# Editing a nanobody against a head-tail adaptor protein

The target is a head-tail adaptor protein: MTKAINPSRMRFRIEFGKEKATDQFNPNTGKPIKGFVPEFERWAGQWSLTQTQQITLAGAGITKAVVFFIRHDSNITDEYEIRKDGDIFTIHSIAYDDGLTADGFDLITCQKVVKHS

The starting nanobody binder, numbered sequentially rather than by an antibody scheme, is: QLQLVESGGGLVQPGGSLRLSCAASGFIILLYPMAWVRQPHGKGLEYIAQIGPLTDETYYSDSVKGRFTISRDNAKNTLYLQMNSLKPEDTAMYYCAKSRRLRGFEIDYKGQGTQVTVSS

Computed backbone of the complex, before any changes:
Amino acid sequence: MTKAINPSRMRFRIEFGKEKATDQFNPNTGKPIKGFVPEFERWAGQWSLTQTQQITLAGAGITKAVVFFIRHDSNITDEYEIRKDGDIFTIHSIAYDDGLTADGFDLITCQKVVKHS
Amino acid sequence: QLQLVESGGGLVQPGGSLRLSCAASGFIILLYPMAWVRQPHGKGLEYIAQIGPLTDETYYSDSVKGRFTISRDNAKNTLYLQMNSLKPEDTAMYYCAKSRRLRGFEIDYKGQGTQVTVSS
């Protein structure tokens, strides 16, 4: 079907996790420091979005869109965040490949988180 | 909730042309494999045309290759099927469909369909 989705393009790992209160505390406020806590990793590829595609997604509310693909895993949901190379992404949607075989790929549309610190 | 609404069907003479439209809501069609499938009266569904996510890669069954063209307008979130050189055997209910599979095609969702009748 689509030449752009194949195993040879899955050349890096991405971490799936959640933002949680850690066991570290801000010494100035006494509040727990929140941070990304990884739970697992998957091999992934990144879809190269064209400028027109980025504009389309931004018009639909997905600014700074990044699209990853991974081997199908129905346990991965949009409740997770993704970390890649130190950057955090929120998951907007997942196109699951839950067809007749177990060798499908999922397409994860994400938005890069802008940090304020 | 996903919604797919087909339109543009009708009665046409052999050799004629029609353009079908499929308005999608509840999801972004750019991000999913999309297809047109048809069902002749009293028969099963037949895959006829497909367009891949994020790319303009297209695939056609042998029965329509060279005569039909699938396309999408991402800004309108709408899928199209241009049907040329229509034949009586093209008579069917035509459905817009969202694929379950990113590699290959398996219907996840389809609309209510639009009837195309090719008769002299």

All structures and binding effects described here are computed estimates, which only experiments could confirm.

## F105R

Binder F105, which has no stable contact with the target, becomes arginine. The mutant comes out ahead in the prediction and becomes the working design. R105 finds no steady partner either, and binder Q50 loses its contact with target M1, so the contacts do not explain the gain.

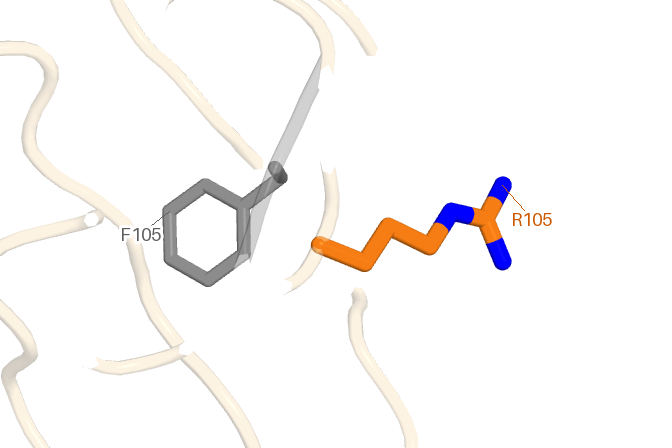
F105R, with the old side chain in gray overlaid on the new in orange; target residues, blue in close-ups, are too distant to appear. Throughout, dashed lines are the polar contacts of just the one model drawn; only those that persist from model to model count as bonds in the text.

## R101W

Tryptophan replaces binder R101, which lies against target loop residues D97 and D98. The modelled interface improves, and the edit is kept. W101 touches both aspartates and adds target Y96, suggesting that its broad ring covers more of this loop.

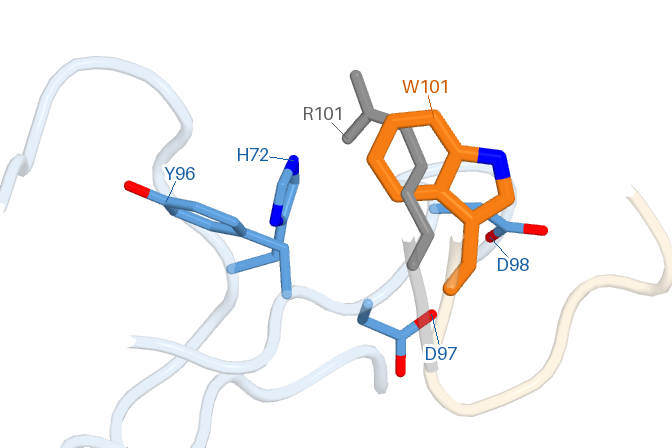
R101W beside target H72, Y96, D97 and D98.

## W101Y

The new W101, spanning target Y96, D97 and D98, is changed to tyrosine. This edit is predicted to destabilize the complex. Y101 retains only Y96. Its reduced reach along the loop may outweigh a new backbone hydrogen bond between binder R100 and target Y96.

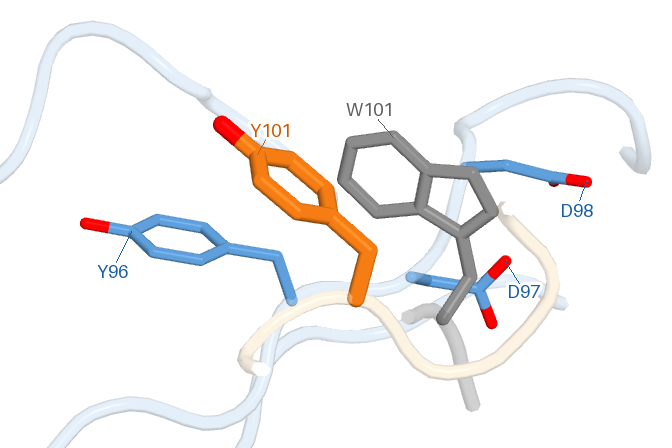
W101Y with target Y96, D97 and D98.

## I28L

Binder I28 rests on L57 and A60 of a target helix and is swapped for its isomer, leucine. The modelled interaction gets weaker. L28 keeps A60 but misses L57, and binder E57 loses its hold on target K3. Since the isomers are similarly hydrophobic, shape probably matters here.

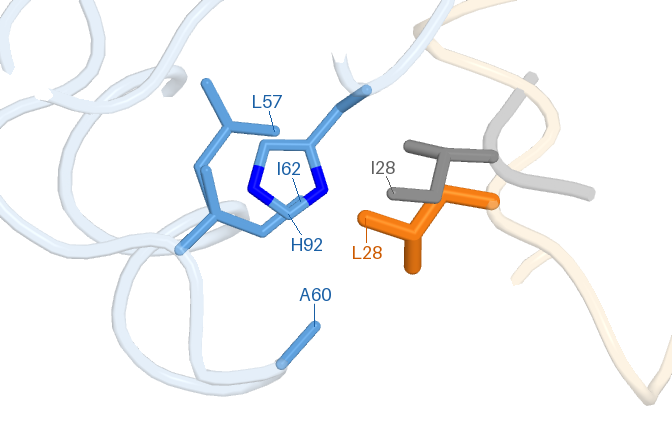
I28L among target L57, A60, I62 and H92.

## L31Q and L102A

Binder L31, touching target L57 and T109, becomes glutamine. Alanine replaces binder L102, which contacts target A95, Y96, D97, F105 and L107 and shares a backbone hydrogen bond with Y96. The mutant comes out far behind in the prediction.

Q31 keeps L57 and hydrogen-bonds to target S93 but loses T109, while A102 retains only the backbone bond. Placing a polar amide where leucine sat may be costly, although the two edits cannot be separated.

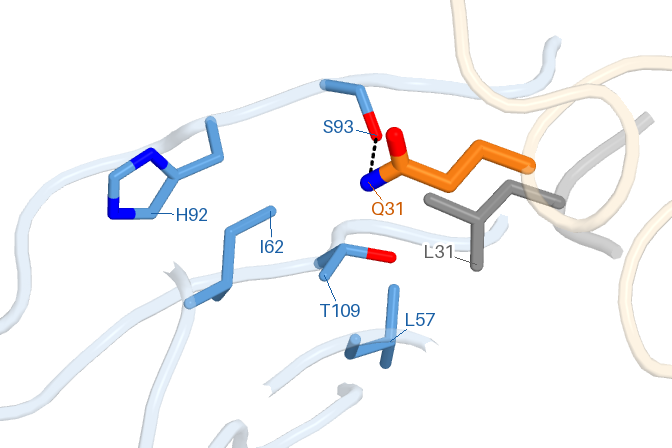
L31Q near target L57, S93 and T109.

## I28F and G52S

Phenylalanine replaces binder I28 on target L57 and A60, and serine replaces binder G52, which only grazes target T2. The modelled interface deteriorates. F28 trades L57 for target I62, and S52 hydrogen-bonds to the backbone of target M1. The ring may fit the helix poorly, but either edit could be responsible.

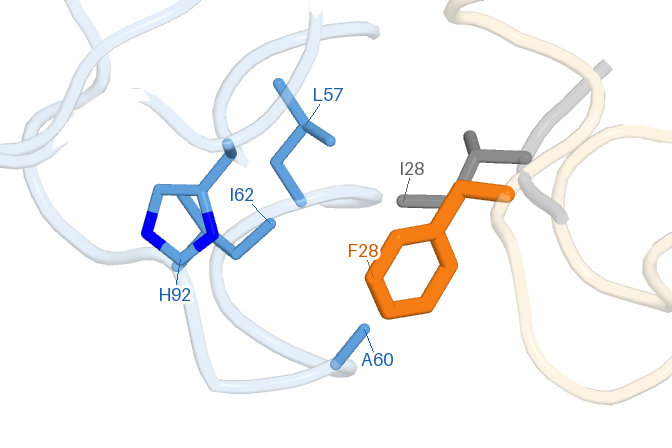
I28F with target L57, A60, I62 and H92.

## I28M

Binder I28, against target L57 and A60, is changed to methionine. The mutant falls behind the working design in the prediction. M28 preserves both contacts and adds target T56, and binder P33 and R100 also gain contacts. These gains leave the result unexplained, though ordering a flexible methionine may carry a cost.

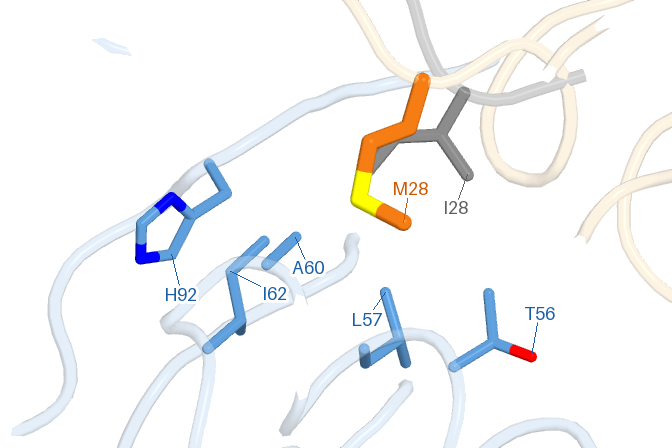
I28M alongside target T56, L57 and A60.

## L31Y

Tyrosine takes the place of binder L31, which sits against target L57 and T109. The edit is predicted to destabilize the complex severely. The mutant has no reliable pose, so its contacts cannot be interpreted. A plausible explanation is that a space suited to leucine cannot accept a larger ring with a polar tip.

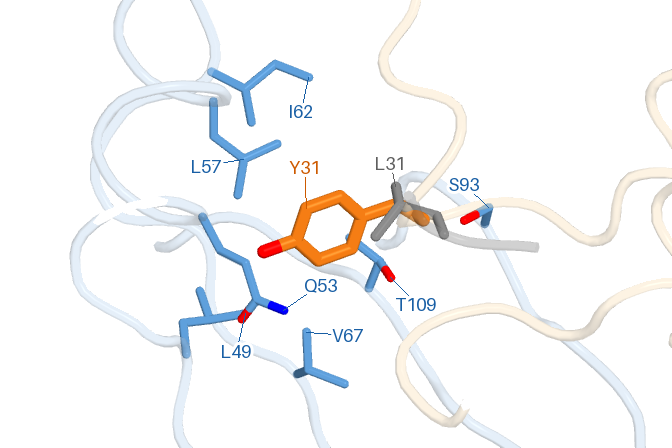
L31Y amid target residues including Q53, L57, V67 and T109.

## R103H

Binder R103 forms salt bridges with target D97 and D103, hydrogen-bonds to target T101 and touches target T2. With histidine in its place, the modelled interaction gets weaker. H103 touches target M1 and hydrogen-bonds to D97, but both salt bridges vanish. A shorter, mostly neutral side chain probably complements this acidic patch less well.

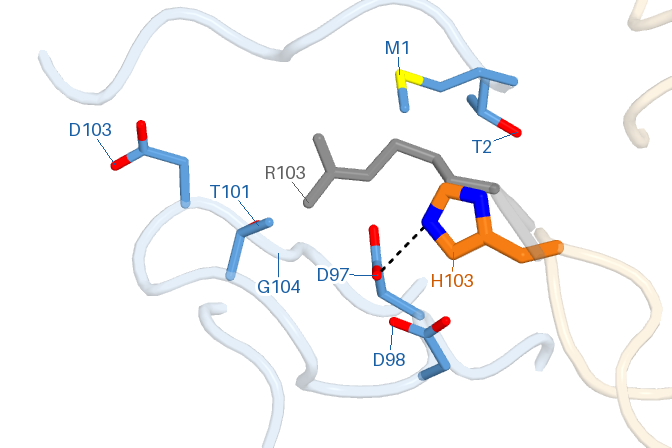
R103H near target M1, T2, D97, T101 and D103.

## L54R and L102M

Binder L54, which lies on target W47 and V67 and hydrogen-bonds through its backbone to target Q53, becomes arginine. Binder L102, on the target surface around Y96 and L107, becomes methionine. The modelled interface deteriorates sharply.

The binder shifts position. R54 forms a salt bridge with target D97, M102 loses the backbone bond to Y96, and binder L30 leaves the target helix. A charge may be unsuited to the hydrophobic W47 and V67 patch, but neither edit is isolated.

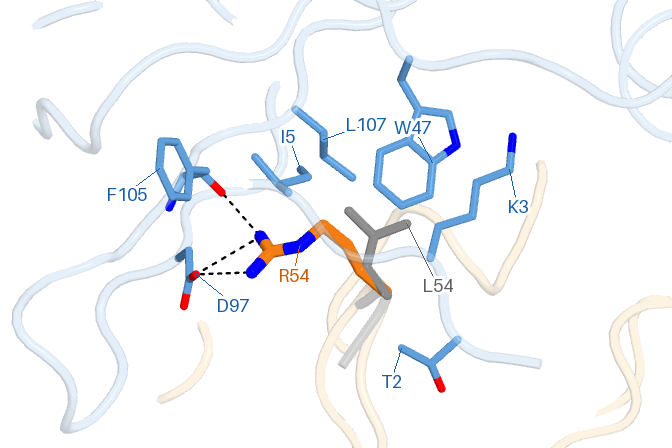
L54R, with the old binder overlaid on the new pose, near target I5, W47, D97, F105 and L107.

## I28Q and L30Q

Glutamines replace binder I28, on target L57 and A60, and binder L30, on target Q53, T56 and L57. The modelled interaction gets much weaker. Q28 keeps both partners, whereas Q30 keeps only L57. This helix face probably offers too little to repay two amides for shedding water.

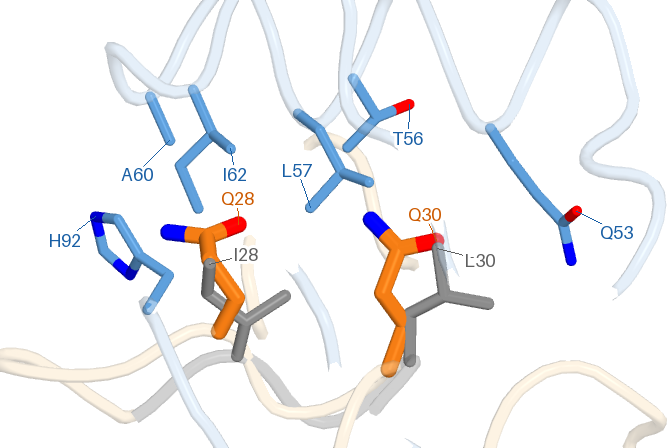
I28Q and L30Q facing target Q53, T56, L57 and A60.

## P53S

Binder P53, in contact with target L107, becomes serine. In the prediction, this mutant comes out behind. S53 merely brushes target A95 and L107, although binder L31 and R100 gain contacts. Proline's nonpolar ring, its restraint on the backbone, or both may be useful here.

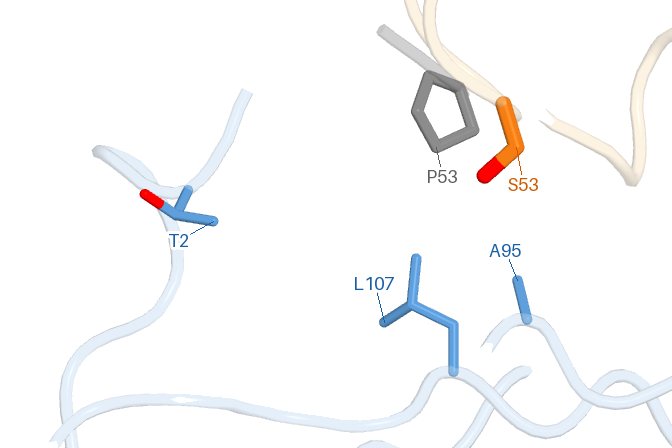
P53S with target T2, A95 and L107.

## E57R

Binder E57 lies against target K3 and hydrogen-bonds to its backbone. Reversing the charge with arginine is predicted to destabilize the complex. R57 makes only glancing contact with target T2 and K3. The lost bond and a positive charge near lysine are both plausible causes.

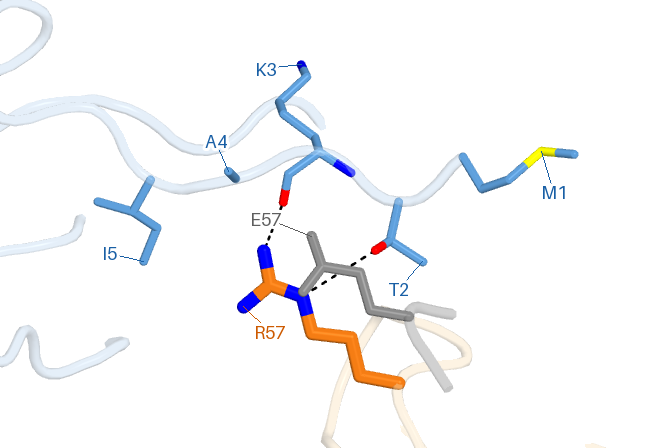
E57R beside target residues M1 through I5.

## L102R and G104P

Arginine replaces binder L102, which is paired with the backbone of target Y96 and touches the surrounding surface. Proline replaces binder G104, which scarcely reaches target D98. The modelled interface deteriorates.

R102 loses the Y96 bond but gains a salt bridge to target D97 and a hydrogen bond to target T101, while binder R103 loses its own bridge to D97. The arginines may compete, or proline may distort the loop.

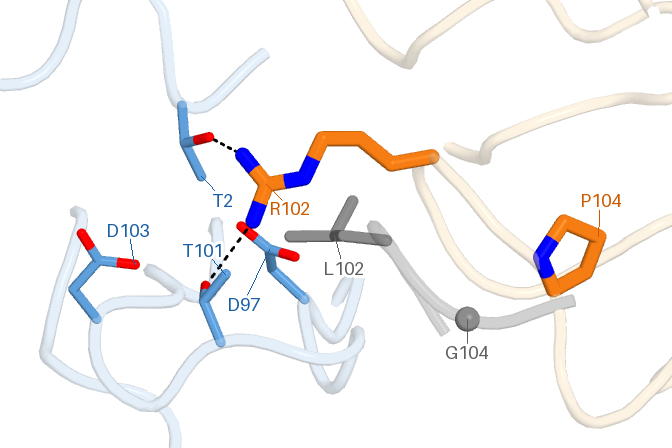
L102R and G104P, with the old binder overlaid on the new pose, near target T2, D97, T101 and D103.

## L30S and R103H

Binder L30, on target Q53, T56 and L57, becomes serine, and binder R103, bridging target D97 and D103, becomes histidine. The mutant lands far behind in the prediction. S30 only skims T56, and H103 again hydrogen-bonds to D97 without forming salt bridges. The setback exceeds that of R103H alone, suggesting that leucine's coverage of the helix matters too.

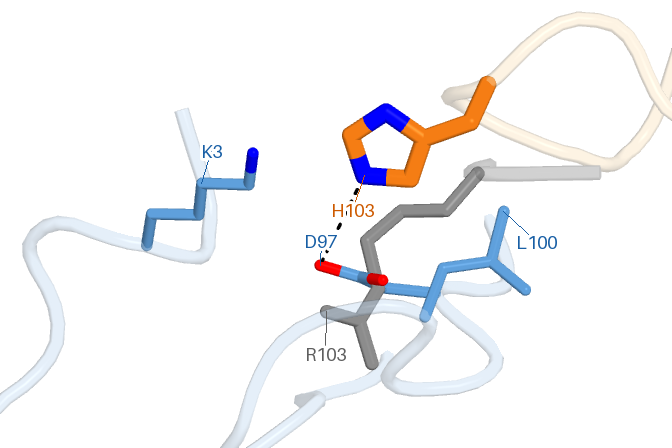
R103H, with the old binder overlaid on the new pose, near target K3, D97 and L100.

## W101H

Histidine replaces binder W101 on target Y96, D97 and D98. The modelled interaction is essentially unchanged, and the working design keeps tryptophan. H101 touches Y96 and D98. Reaching both, which neither arginine nor tyrosine does, may matter more in this setting than ring size.

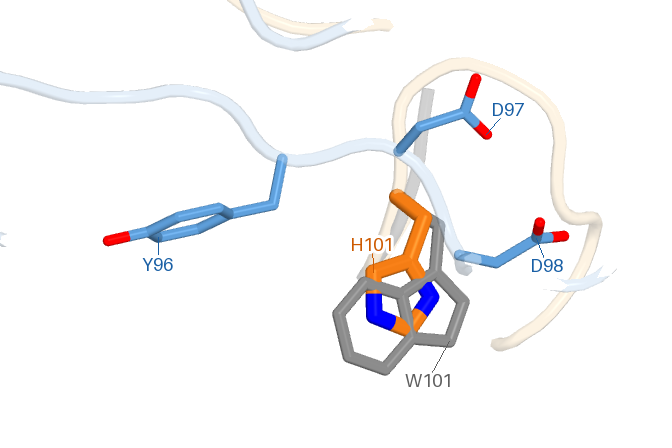
W101H against target Y96, D97 and D98.

## I28T and L102P

Binder I28, on target L57 and A60, becomes threonine, and binder L102, backbone-bonded to target Y96, becomes proline. Together the edits are predicted to destabilize the complex.

Both new residues make only marginal contacts, and binder W101 exchanges its packing for a backbone bond to target D98. Proline lacks an amide hydrogen and restricts the backbone, which could explain the loss of the Y96 bond, but its share of the outcome is uncertain.

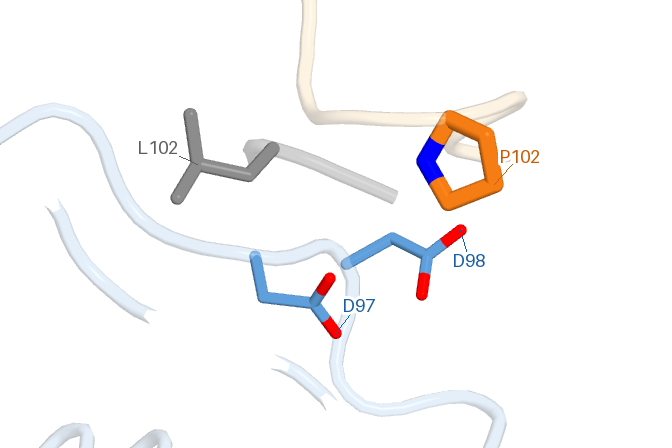
L102P, with the old binder overlaid on the new pose, beside target D97 and D98.

## L102D

Aspartate replaces binder L102, which contacts target A95, Y96, D97, F105 and L107. The mutant comes out about level in the prediction, and leucine stays. D102 gives up the packing and sits near the like charge of D97, yet preserves the backbone bond to Y96. That bond may therefore matter more than the side chain, which also casts suspicion on L31Q in the earlier pairing with L102A.

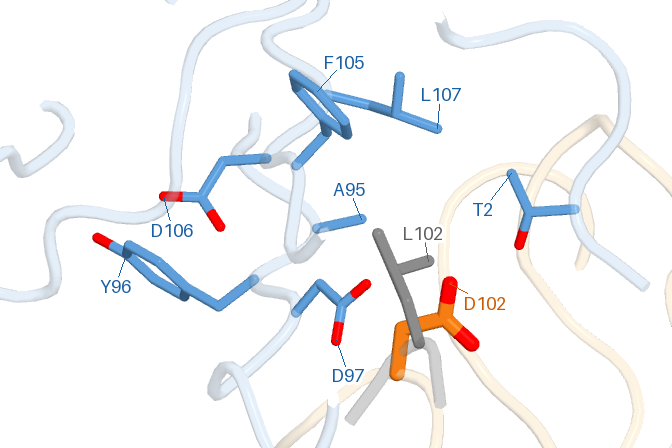
L102D among target A95, Y96, D97, F105 and L107.

## I28T and P33W

Threonine again replaces binder I28 on target L57 and A60, while binder P33, which has no stable target contact, becomes tryptophan. The modelled interface improves greatly, and both edits enter the working design.

T28 touches only A60. W33 lies against target M1 and hydrogen-bonds to the backbone of target Y96. Binder P53 and T55 also gain M1, and binder L54 gains target L49. Meanwhile, binder E57 loses its bond to target K3, and binder W101 leaves target D97 and D98. Tryptophan plausibly fills unused space while donating a hydrogen bond from its ring, but neither edit is tested alone.

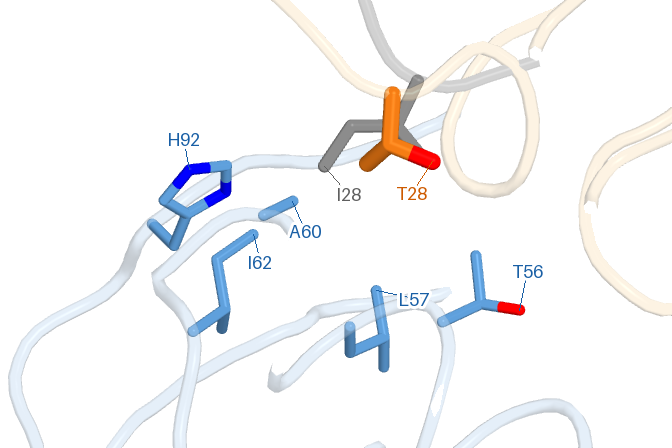
I28T beside target T56, L57, A60 and I62.

## The resulting design

The best design carries I28T, P33W, R101W and F105R, and comes out far ahead of the start in the prediction, with a confidently modelled interface.

Its sequence is: QLQLVESGGGLVQPGGSLRLSCAASGFTILLYWMAWVRQPHGKGLEYIAQIGPLTDETYYSDSVKGRFTISRDNAKNTLYLQMNSLKPEDTAMYYCAKSRWLRGREIDYKGQGTQVTVSS

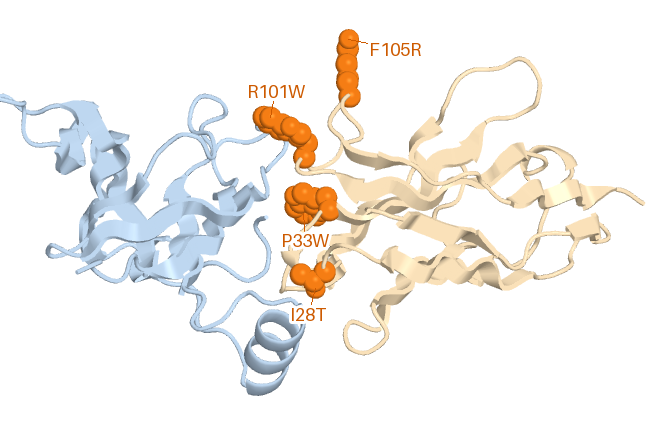
The whole final complex, with the target pale blue, the binder pale orange and side chains that differ from the start as orange spheres.

## What this target wants from a binder

The predictions favor leucines at binder positions 30 and 31, against the target helix around L57, and at 54, against target W47, L49, V67 and L107, with proline beside it at 53. Mutants that put polar or charged residues at these positions fall behind, though several contain a second edit. At binder position 28, isoleucine is preferred to leucine or methionine, while threonine is accepted alongside W33.

Around target Y96, the predictions favor hydrogen bonds to the backbone, supplied by binder W33 and the main chains of binder R100 and L102. Position 102 tolerates aspartate, but every mutant that loses its Y96 bond falls behind. At binder position 101, tryptophan or histidine is preferred to tyrosine. Binder W33, P53, T55 and E57 together gather around target M1.

For charge, the predictions favor glutamate at binder position 57, near target K3, and arginine at 103, beside the acidic loop, where it finally pairs with target D98. Reversing the first charge or replacing the second with histidine is disfavored. Arginine is also preferred to phenylalanine at binder position 105, for reasons the contacts do not reveal.